# Designing a minibinder against a putative Paenibacillus acetyltransferase

Target sequence: MIRNEIKKIDSIEGPNIAFQIREEVFVKEQNIPIEVEFDDHDSLDGQCEHILGYFNELPAGTGRIIIQDGIGKLDRICILKPYRQYGLGKLIVTSLEEIAEDNSIFILTLSITLTILS

Starting binder, 77 residues: METLILKLLKDKDGNAKVYPYELGKDGSLKPVEDFKGLDFDKLSEEEKKKGKEIKEDMIKAIDNPKAIYNVLKKLKQ

Co-folded model of the target and the binder:
């Protein structure tokens, strides 16, 4: 049985699974420079929340929401390659949208980053 | 290879419009068009349907990168 779960990270206390997933997908797979991928919002003083998506209790995906100026900015959404095509992406987006709604934020941006071969 | 960044603005009723962004040489992001003046109440029903379909395809692309081509196709319509 496939079981997808979302867990909200209630604190970031050093390197964590979300940052490792982002490095694997965005930096290693998609070749985004590490200095562009990680920004000031990822620090302990950043005003954002991170979530983890699990595939059968294995950490498999992540996403981030920044609530600023009345807007919820959903970004850094990715899934490790072996766990794609199981619906975890939609679950991550839905969970981030719920966080925004819980904070009375209804105007959202959703950003996805893809490398397209030319 | 090209890096594509797509941003979607969504209102409280679930209406959506996608705004492509350009990645600058310094790593900055610049919107292709200004979404500040968008009035979702003035969108036709066809435009509202198109935006919701594009949002669905963007979400699918998270799980299946090939779905991005459906997004690009709809943006050119």
């Amino acid at each position: 049985m496939i079981r997808n779960e979302i867990k909200k990270i209630d604190s970031i206390e050093g390197p964590n699974i979300a940052f490792q997933i982002r490095e694997e997908v965005f930096v290693k797979e998609q070749n985004i420079p590490i200095e562009v991928e990680f920004d000031d919002h990822d620090s302990l003083d950043g005003q954002c929340e991170h979530i983890l998506g699990y595939f059968n209790e294995l950490p498999a995906g992540t996403g981030r929401i920044i609530i600023q100026d009345g807007i919820g900015k959903l970004d850094r959404i990715c899934i490790l390659k072996p766990y794609r095509q199981y619906g975890l992406g939609k679950l991550i987006v839905t969970s981030l949208e719920e966080i925004a709604e819980d904070n009375s934020i209804f105007i959202l941006t959703l950003s996805i980053t893809l490398t397209i071969l030319s | 290879m090209e890096t594509l960044i797509l941003k979607l603005l969504k209102d409280k009723d679930g209406n959506a419009k996608v705004y492509p962004y350009e990645l600058g040489k310094d790593g900055s992001l610049k919107p292709v068009e200004d979404f500040k003046g968008l009035d979702f109440d003035k969108l036709s029903e066809e435009e509202k349907k198109k935006g919701k379909e594009i949002k669905e395809d963007m979400i699918k692309a998270i799980d299946n990168p090939k779905a991005i081509y459906n997004v690009l196709k709809k943006l050119k319509q």

The site on this putative acetyltransferase centred on a strand running from I107 to I116, with which the binder's first strand paired backbone to backbone. Alongside it, the binder's first helix lay against target I77, I79, V93, L110 and I112, formed a salt bridge with target E97, and reached the target loop around G87.

All structures and binding effects described here were computed, not measured. Each variant was made from the best design so far, called the parent.

## 1. I5→M, L8→N and D63→E

The prediction for I5→M, L8→N and D63→E was essentially unchanged binding, so the starting design remained the parent. The binder shifted: position 5 moved from target T113 to S111, and position 8 switched its backbone partner from target L110 to L108. Binder E63 lay against target I79 and G87. The individual effects could not be separated.

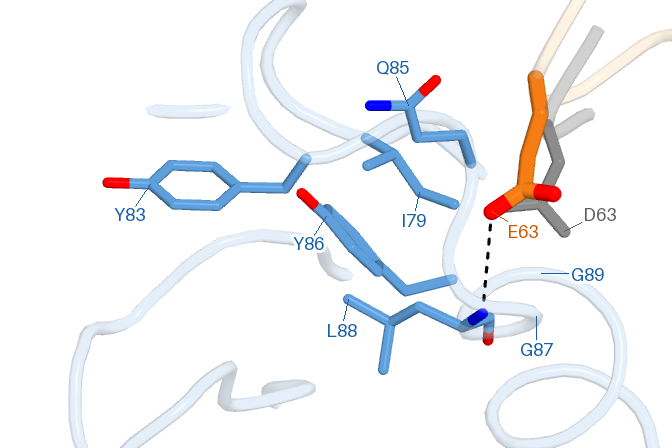
Binder D63→E, with the old side chain in gray, the new one in orange, and target residues including I79, G87 and L88 in blue. These views use one predicted model apiece and draw its polar contacts as dashes; the text goes by what most predictions agree on, which may be fewer bonds.

## 2. L9→E

Within the binder's first strand, L9→E was predicted to favor binding greatly, and it was carried forward. Leucine had only grazed target I107, L108 and T109, and glutamate likewise just brushed L108 and T109. A polar side chain may have suited this loosely packed position, but the contacts did not explain so large a gain.

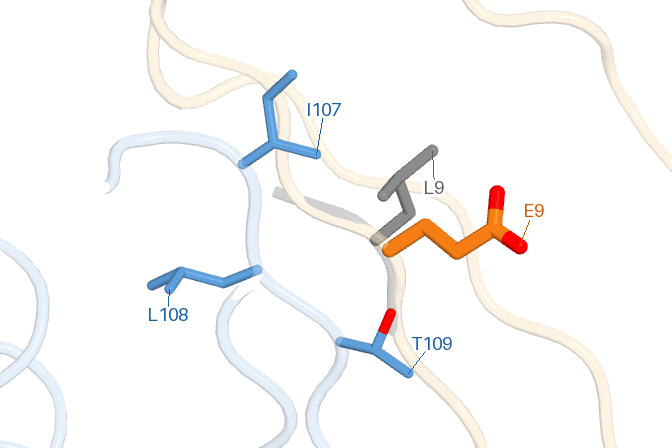
Binder L9→E beside target I107, L108 and T109.

## 3. E2→I and D63→E

By the model's reckoning, the variant with E2→I and D63→E was a stronger binder, and it became the parent. Binder I2 kept its backbone hydrogen bond to target I116 and added packing against S118. In the binder's first helix, D63 had bonded to the backbone of target G89; the longer E63 bonded to that of Q85, Y86 and G87. Neither replacement could be credited alone.

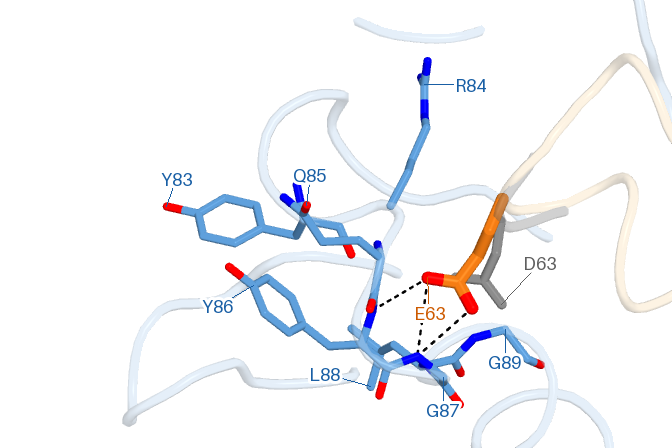
Binder D63→E beside target residues Y83 to G89.

## 4. I62→H

I62→H amounted to a large loss of predicted binding and was discarded. In the binder's first helix, isoleucine had nestled among target I77, I79, G89 and I112. Histidine hydrogen-bonded to the I77 backbone but gave up I79 and G89, while binder E63 lost part of its hold on the target loop. A polar ring probably fitted this hydrophobic pocket poorly.

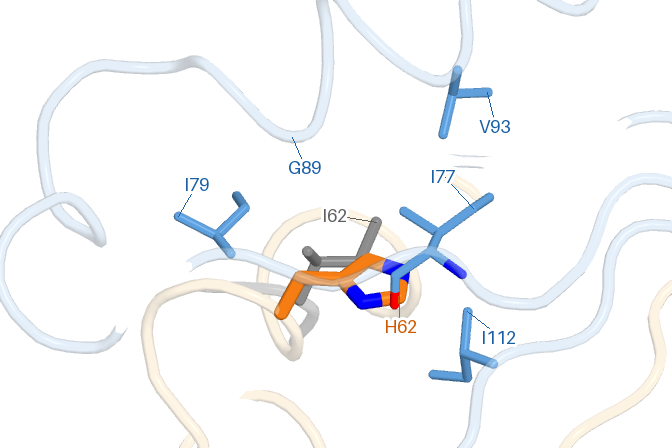
Binder I62→H among target I77, I79, G89, V93 and I112.

## 5. L4→M

What L4→M did to computed binding was leave it about as it was, and the parent stayed. Like leucine, methionine in the binder's first strand paired with the backbone of target L114 and rested against I116. One flexible hydrophobic side chain apparently served as well as another.

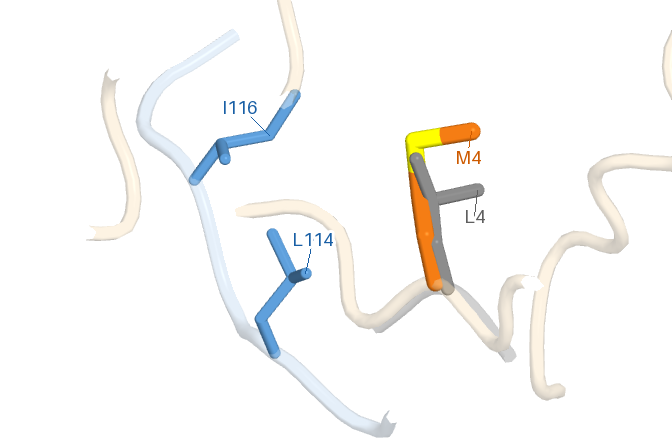
Binder L4→M beside target L114 and I116.

## 6. L4→Y, E9→T and K25→I

For L4→Y, E9→T and K25→I, the computed verdict was little change in binding, and none was kept. Binder Y4 preserved the contacts with target L114 and I116, suggesting room for a ring. Binder T9 hydrogen-bonded to target T109, against which E9 had packed in this parent. Binder loop position 25 stayed at the fringe of target P33 and V36.

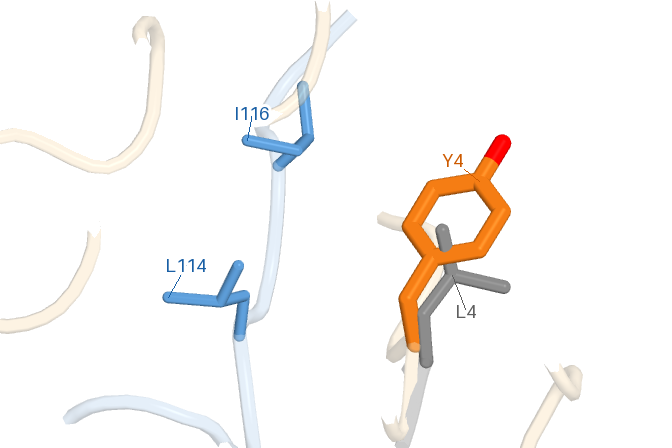
Binder L4→Y beside target L114 and I116.

## 7. L8→V

In the binder's pairing strand, L8→V strongly disfavored modelled binding, so leucine stayed. The backbone hydrogen bond to target L110 survived, but binder M58 lost its packing against that residue. Valine, shorter by a carbon, may have been too small to support the hydrophobic cluster there.

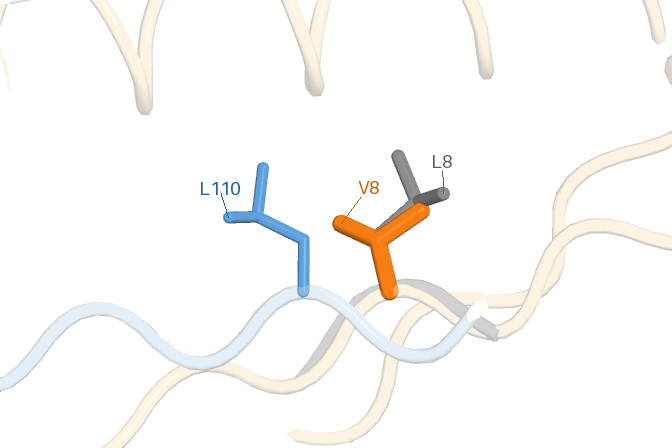
Binder L8→V beside target L110.

## 8. E9→N

The model judged the E9→N variant a much weaker binder than the parent, and it was dropped. Asparagine left target T109 and only skimmed F106. Further along the strand, binder I2 changed its backbone partner from target I116 to L114. This suggested that position 9 influenced strand alignment and that polarity alone was insufficient.

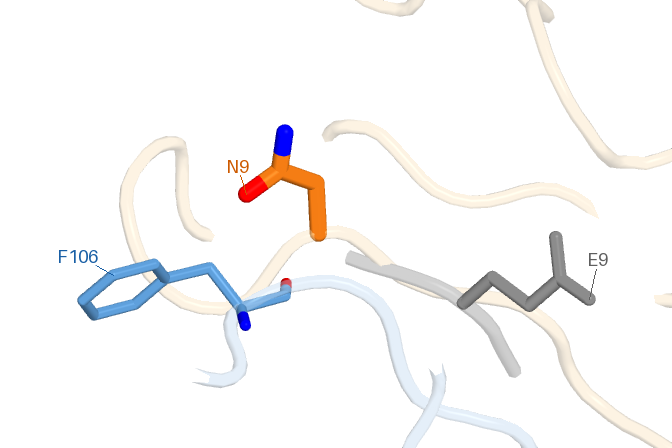
Binder E9→N near target F106, with the old binder laid onto the new pose.

## 9. L23→Y, D26→V and G27→Y

Taken together, L23→Y, D26→V and G27→Y were a loss for predicted binding and were not retained. L23, in the binder's second strand, had rested on target I32 and V36, while binder D26 and G27 had grazed V36. None of the new residues held a steady contact, and the binder moved, its I2 pairing with target I112 instead of I116. Added bulk may have forced the shift.

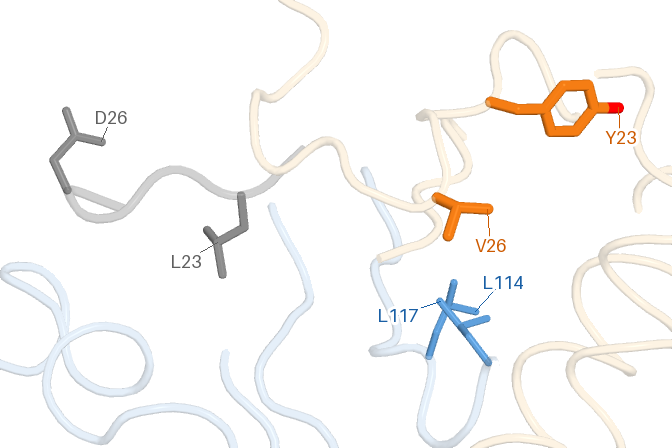
Binder L23→Y and D26→V with target L114 and L117, the old binder laid onto the new pose.

## 10. L6→E, D11→A and K55→N

The expected effect of L6→E, D11→A and K55→N was to weaken binding severely, and the parent stood. Binder L6 had paired with target I112, binder D11 had brushed target F106 and I107, and binder K55 had formed the salt bridge to target E97. The variant could not be placed reliably, so a charge near I112 and the removal of that bridge were only possible causes.

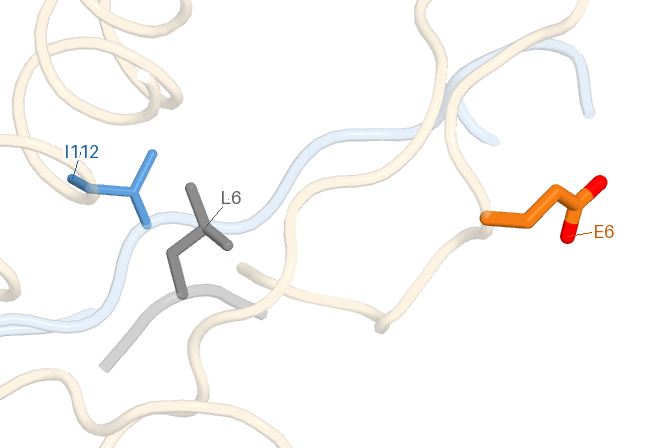
Binder L6→E near target I112, with the variant laid onto the parent's pose.

## 11. K10→G, D11→W and K55→W

The prediction for K10→G, D11→W and K55→W was sharply reduced binding, and the variant was set aside. Binder W11 gained packing on target I71, I107 and T109, while W55 traded the salt bridge with target E97 for a hydrogen bond and packing along L108 to L110. Yet the binder's strand slipped, with position 10 bonding to target L110 instead of L108. Flexible glycine and bulky rings may together have upset the pairing.

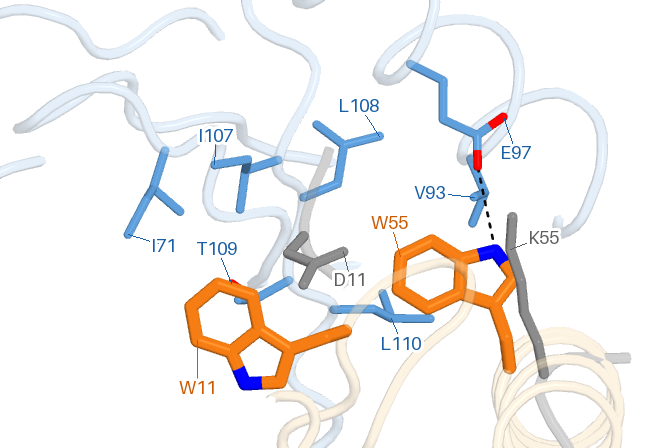
Binder K55→W and D11→W with target I71, E97 and I107 to L110.

## 12. L23→D and I59→Q

At the binder's interface, L23→D and I59→Q were computed to disfavor binding heavily, and neither was kept. Binder L23 had covered target I32 and V36, and I59, in the binder's first helix, had lain against target K90 and V93. No dependable arrangement emerged for the variant. Making both hydrophobic contacts polar was a plausible cause, though either replacement might have dominated.

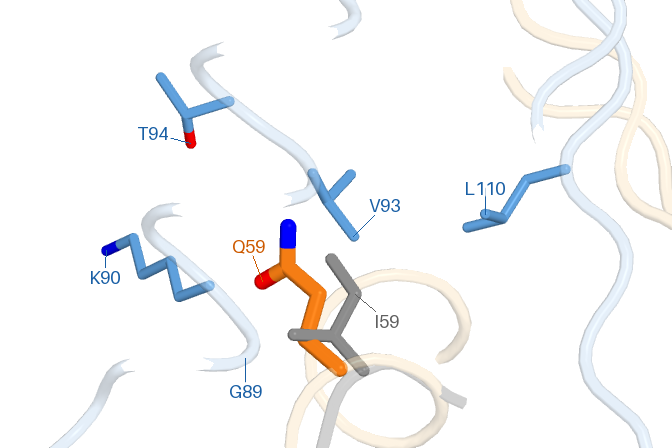
Binder I59→Q near target K90, V93, T94 and L110.

## 13. K10→Y

By the model's estimate, the K10→Y variant bound more strongly, and it became the parent. Tyrosine kept lysine's backbone hydrogen bond to target L108, added a hydrogen bond to E97, and packed against E97, L108, T109 and L110. Its ring probably suited this end of the binder's strand by covering target surface while offering a hydroxyl to the acid.

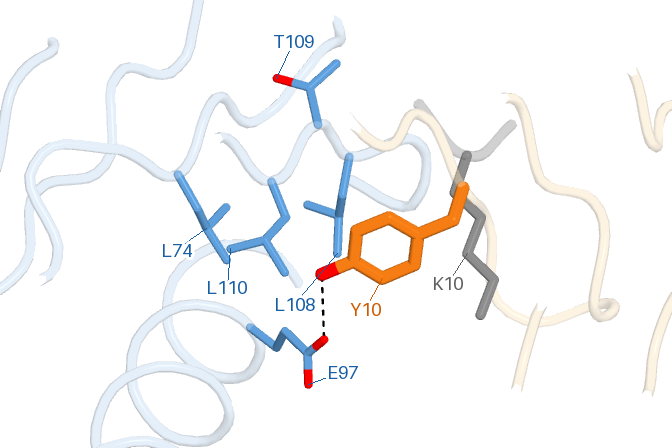
Binder K10→Y among target L74, E97, L108, T109 and L110.

## 14. K7→E, L8→I and E9→K

As modelled, K7→E, L8→I and E9→K were a gain for binding, and all were carried forward. Where binder K7 had hardly met the target strand, E7 lay against T109 and hydrogen-bonded to S111. Binder I8 added packing to its backbone bond with target L110, and K9 reached target I107 as well as T109. The strands seemed to fit more closely, but no replacement was tested separately.

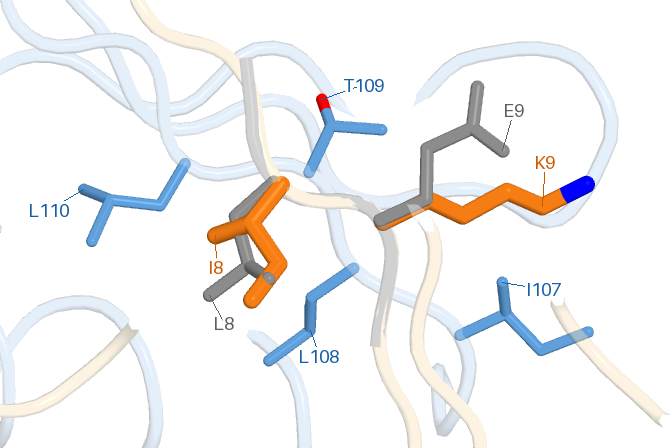
Binder L8→I and E9→K along target I107 to L110.

## 15. L4→E

What L4→E did to predicted binding was weaken it greatly, so leucine remained. Glutamate kept the contacts with target L114 and I116, but binder T3, K12 and L23 lost theirs with target T115, E101 and I32, respectively. Since methionine and tyrosine had been tolerated, a charge beside hydrophobic I116 was the likely problem.

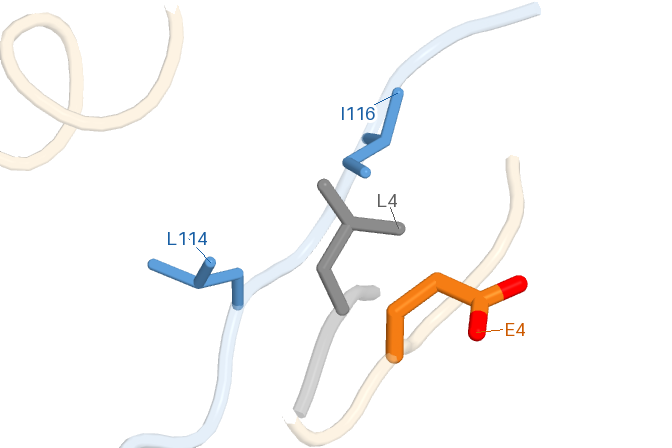
Binder L4→E beside target L114 and I116.

## 16. E63→A

The computed verdict on E63→A was roughly level binding, and the parent was retained. Binder E63 had packed against target I79, R84, G87 and G89 and hydrogen-bonded to the backbone from Q85 to L88. Alanine touched only R84. The network apparently gave little net benefit, perhaps because taking a carboxylate out of water offset its bonds.

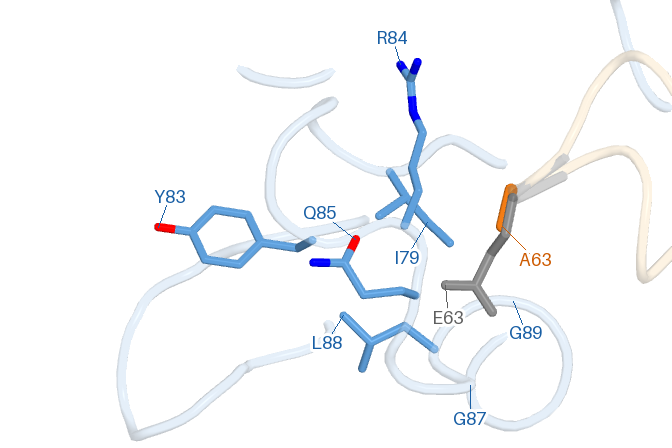
Binder E63→A near target I79, R84, Q85, G87 and G89.

## 17. E63→P

Within the binder's first helix, E63→P was expected to disfavor binding strongly, and it was rejected. Like alanine, proline touched only target R84, so the missing glutamate contacts could hardly explain the loss. Proline lacks an amide hydrogen and constrains the backbone, and it may have distorted the helix. Consistent with that, binder M58 came away from target L110.

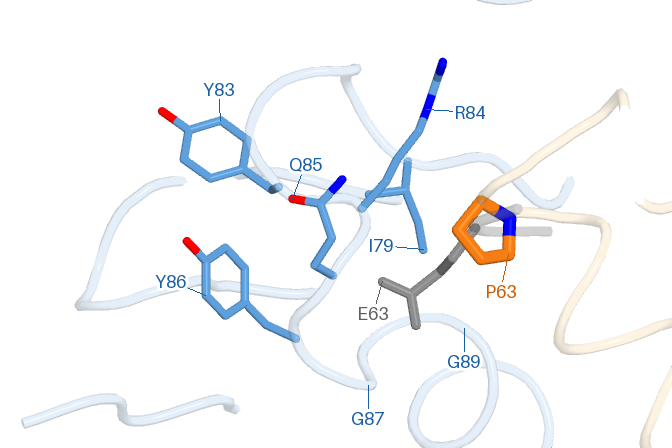
Binder E63→P near target I79 and Y83 to G87.

## 18. I62→K

The model rated the I62→K variant a far weaker binder, and isoleucine stayed. Lysine still touched target I77 and bonded to the S111 backbone, but it lost I79, G89 and I112. As with histidine, a new hydrogen bond seemed unable to make up for hydrophobic packing in this pocket.

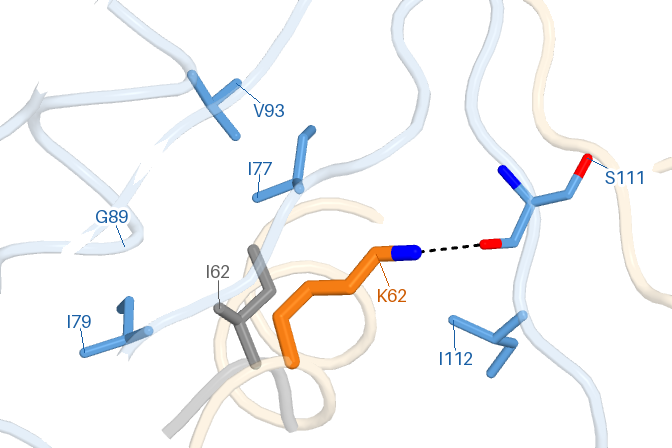
Binder I62→K among target I77, I79, S111 and I112.

## 19. I8→L and Y10→K

Together, I8→L and Y10→K were a large loss for computed binding, and the parent was kept. Restoring these starting residues preserved the backbone bonds but removed position 8's packing on target L110, along with the tyrosine's packing and its hydrogen bond to target E97. Binder K12 also lost its salt bridge to target E101. Backbone pairing apparently needed side-chain support.

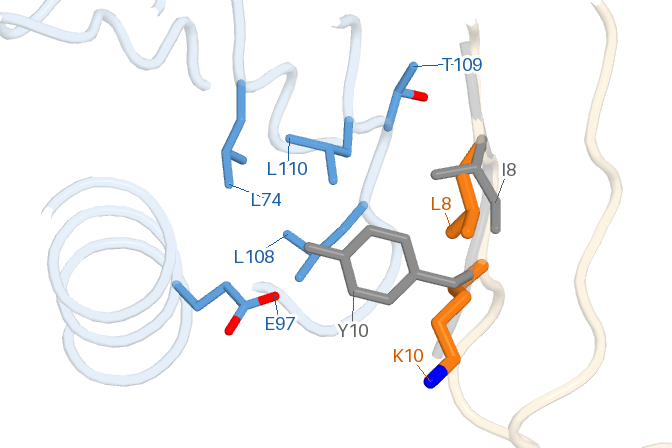
Binder Y10→K and I8→L with target L74, E97, L108, T109 and L110.

## The final design

The best design was variant 14, predicted to bind far better than the start. Its net replacements were E2→I, K7→E, L8→I, L9→K (by way of glutamate), K10→Y and D63→E, and its interface was modelled with confidence.

Final sequence: MITLILEIKYDKDGNAKVYPYELGKDGSLKPVEDFKGLDFDKLSEEEKKKGKEIKEDMIKAIENPKAIYNVLKKLKQ

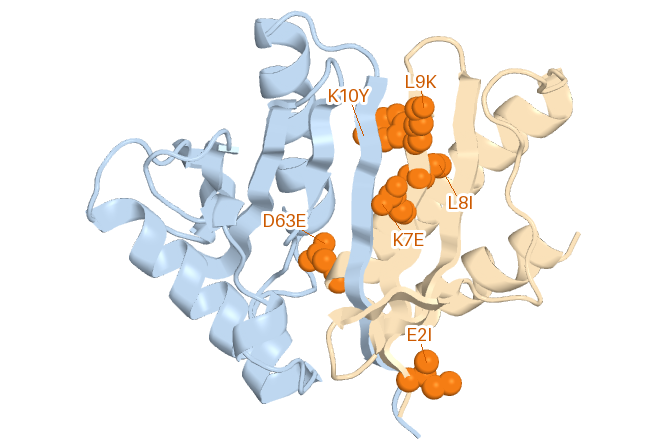
The final complex, with the target in pale blue, the binder in pale orange, and side chains that differ from the start as orange spheres.

## What this target wants from a binder

The predictions favored a binder strand paired in register with target L108 to I116. Along it, they preferred tyrosine at binder position 10, reaching target E97, and an uncharged, largely hydrophobic residue at 4, against target I116. Isoleucine at 8 packed on target L110, though its gain came jointly with E7 and K9. Binder position 9 accepted glutamate or, alongside other replacements, threonine or lysine, so contact with target T109 seemed to matter more than charge.

In the binder's first helix, the predictions favored hydrophobic isoleucine at 62, among target I77, I79 and I112, while position 63 took glutamate or alanine about equally. The best design also kept the binder's hydrophobic L23, M58 and I59 and its K55 salt bridge to target E97, none of which was tested alone.

The clearest things to avoid in the binder, as predicted, were histidine or lysine at 62, glutamate at 4, valine at 8, asparagine at 9 and proline at 63. Variants that shifted the strand's register never improved predicted binding, even when they gained new contacts.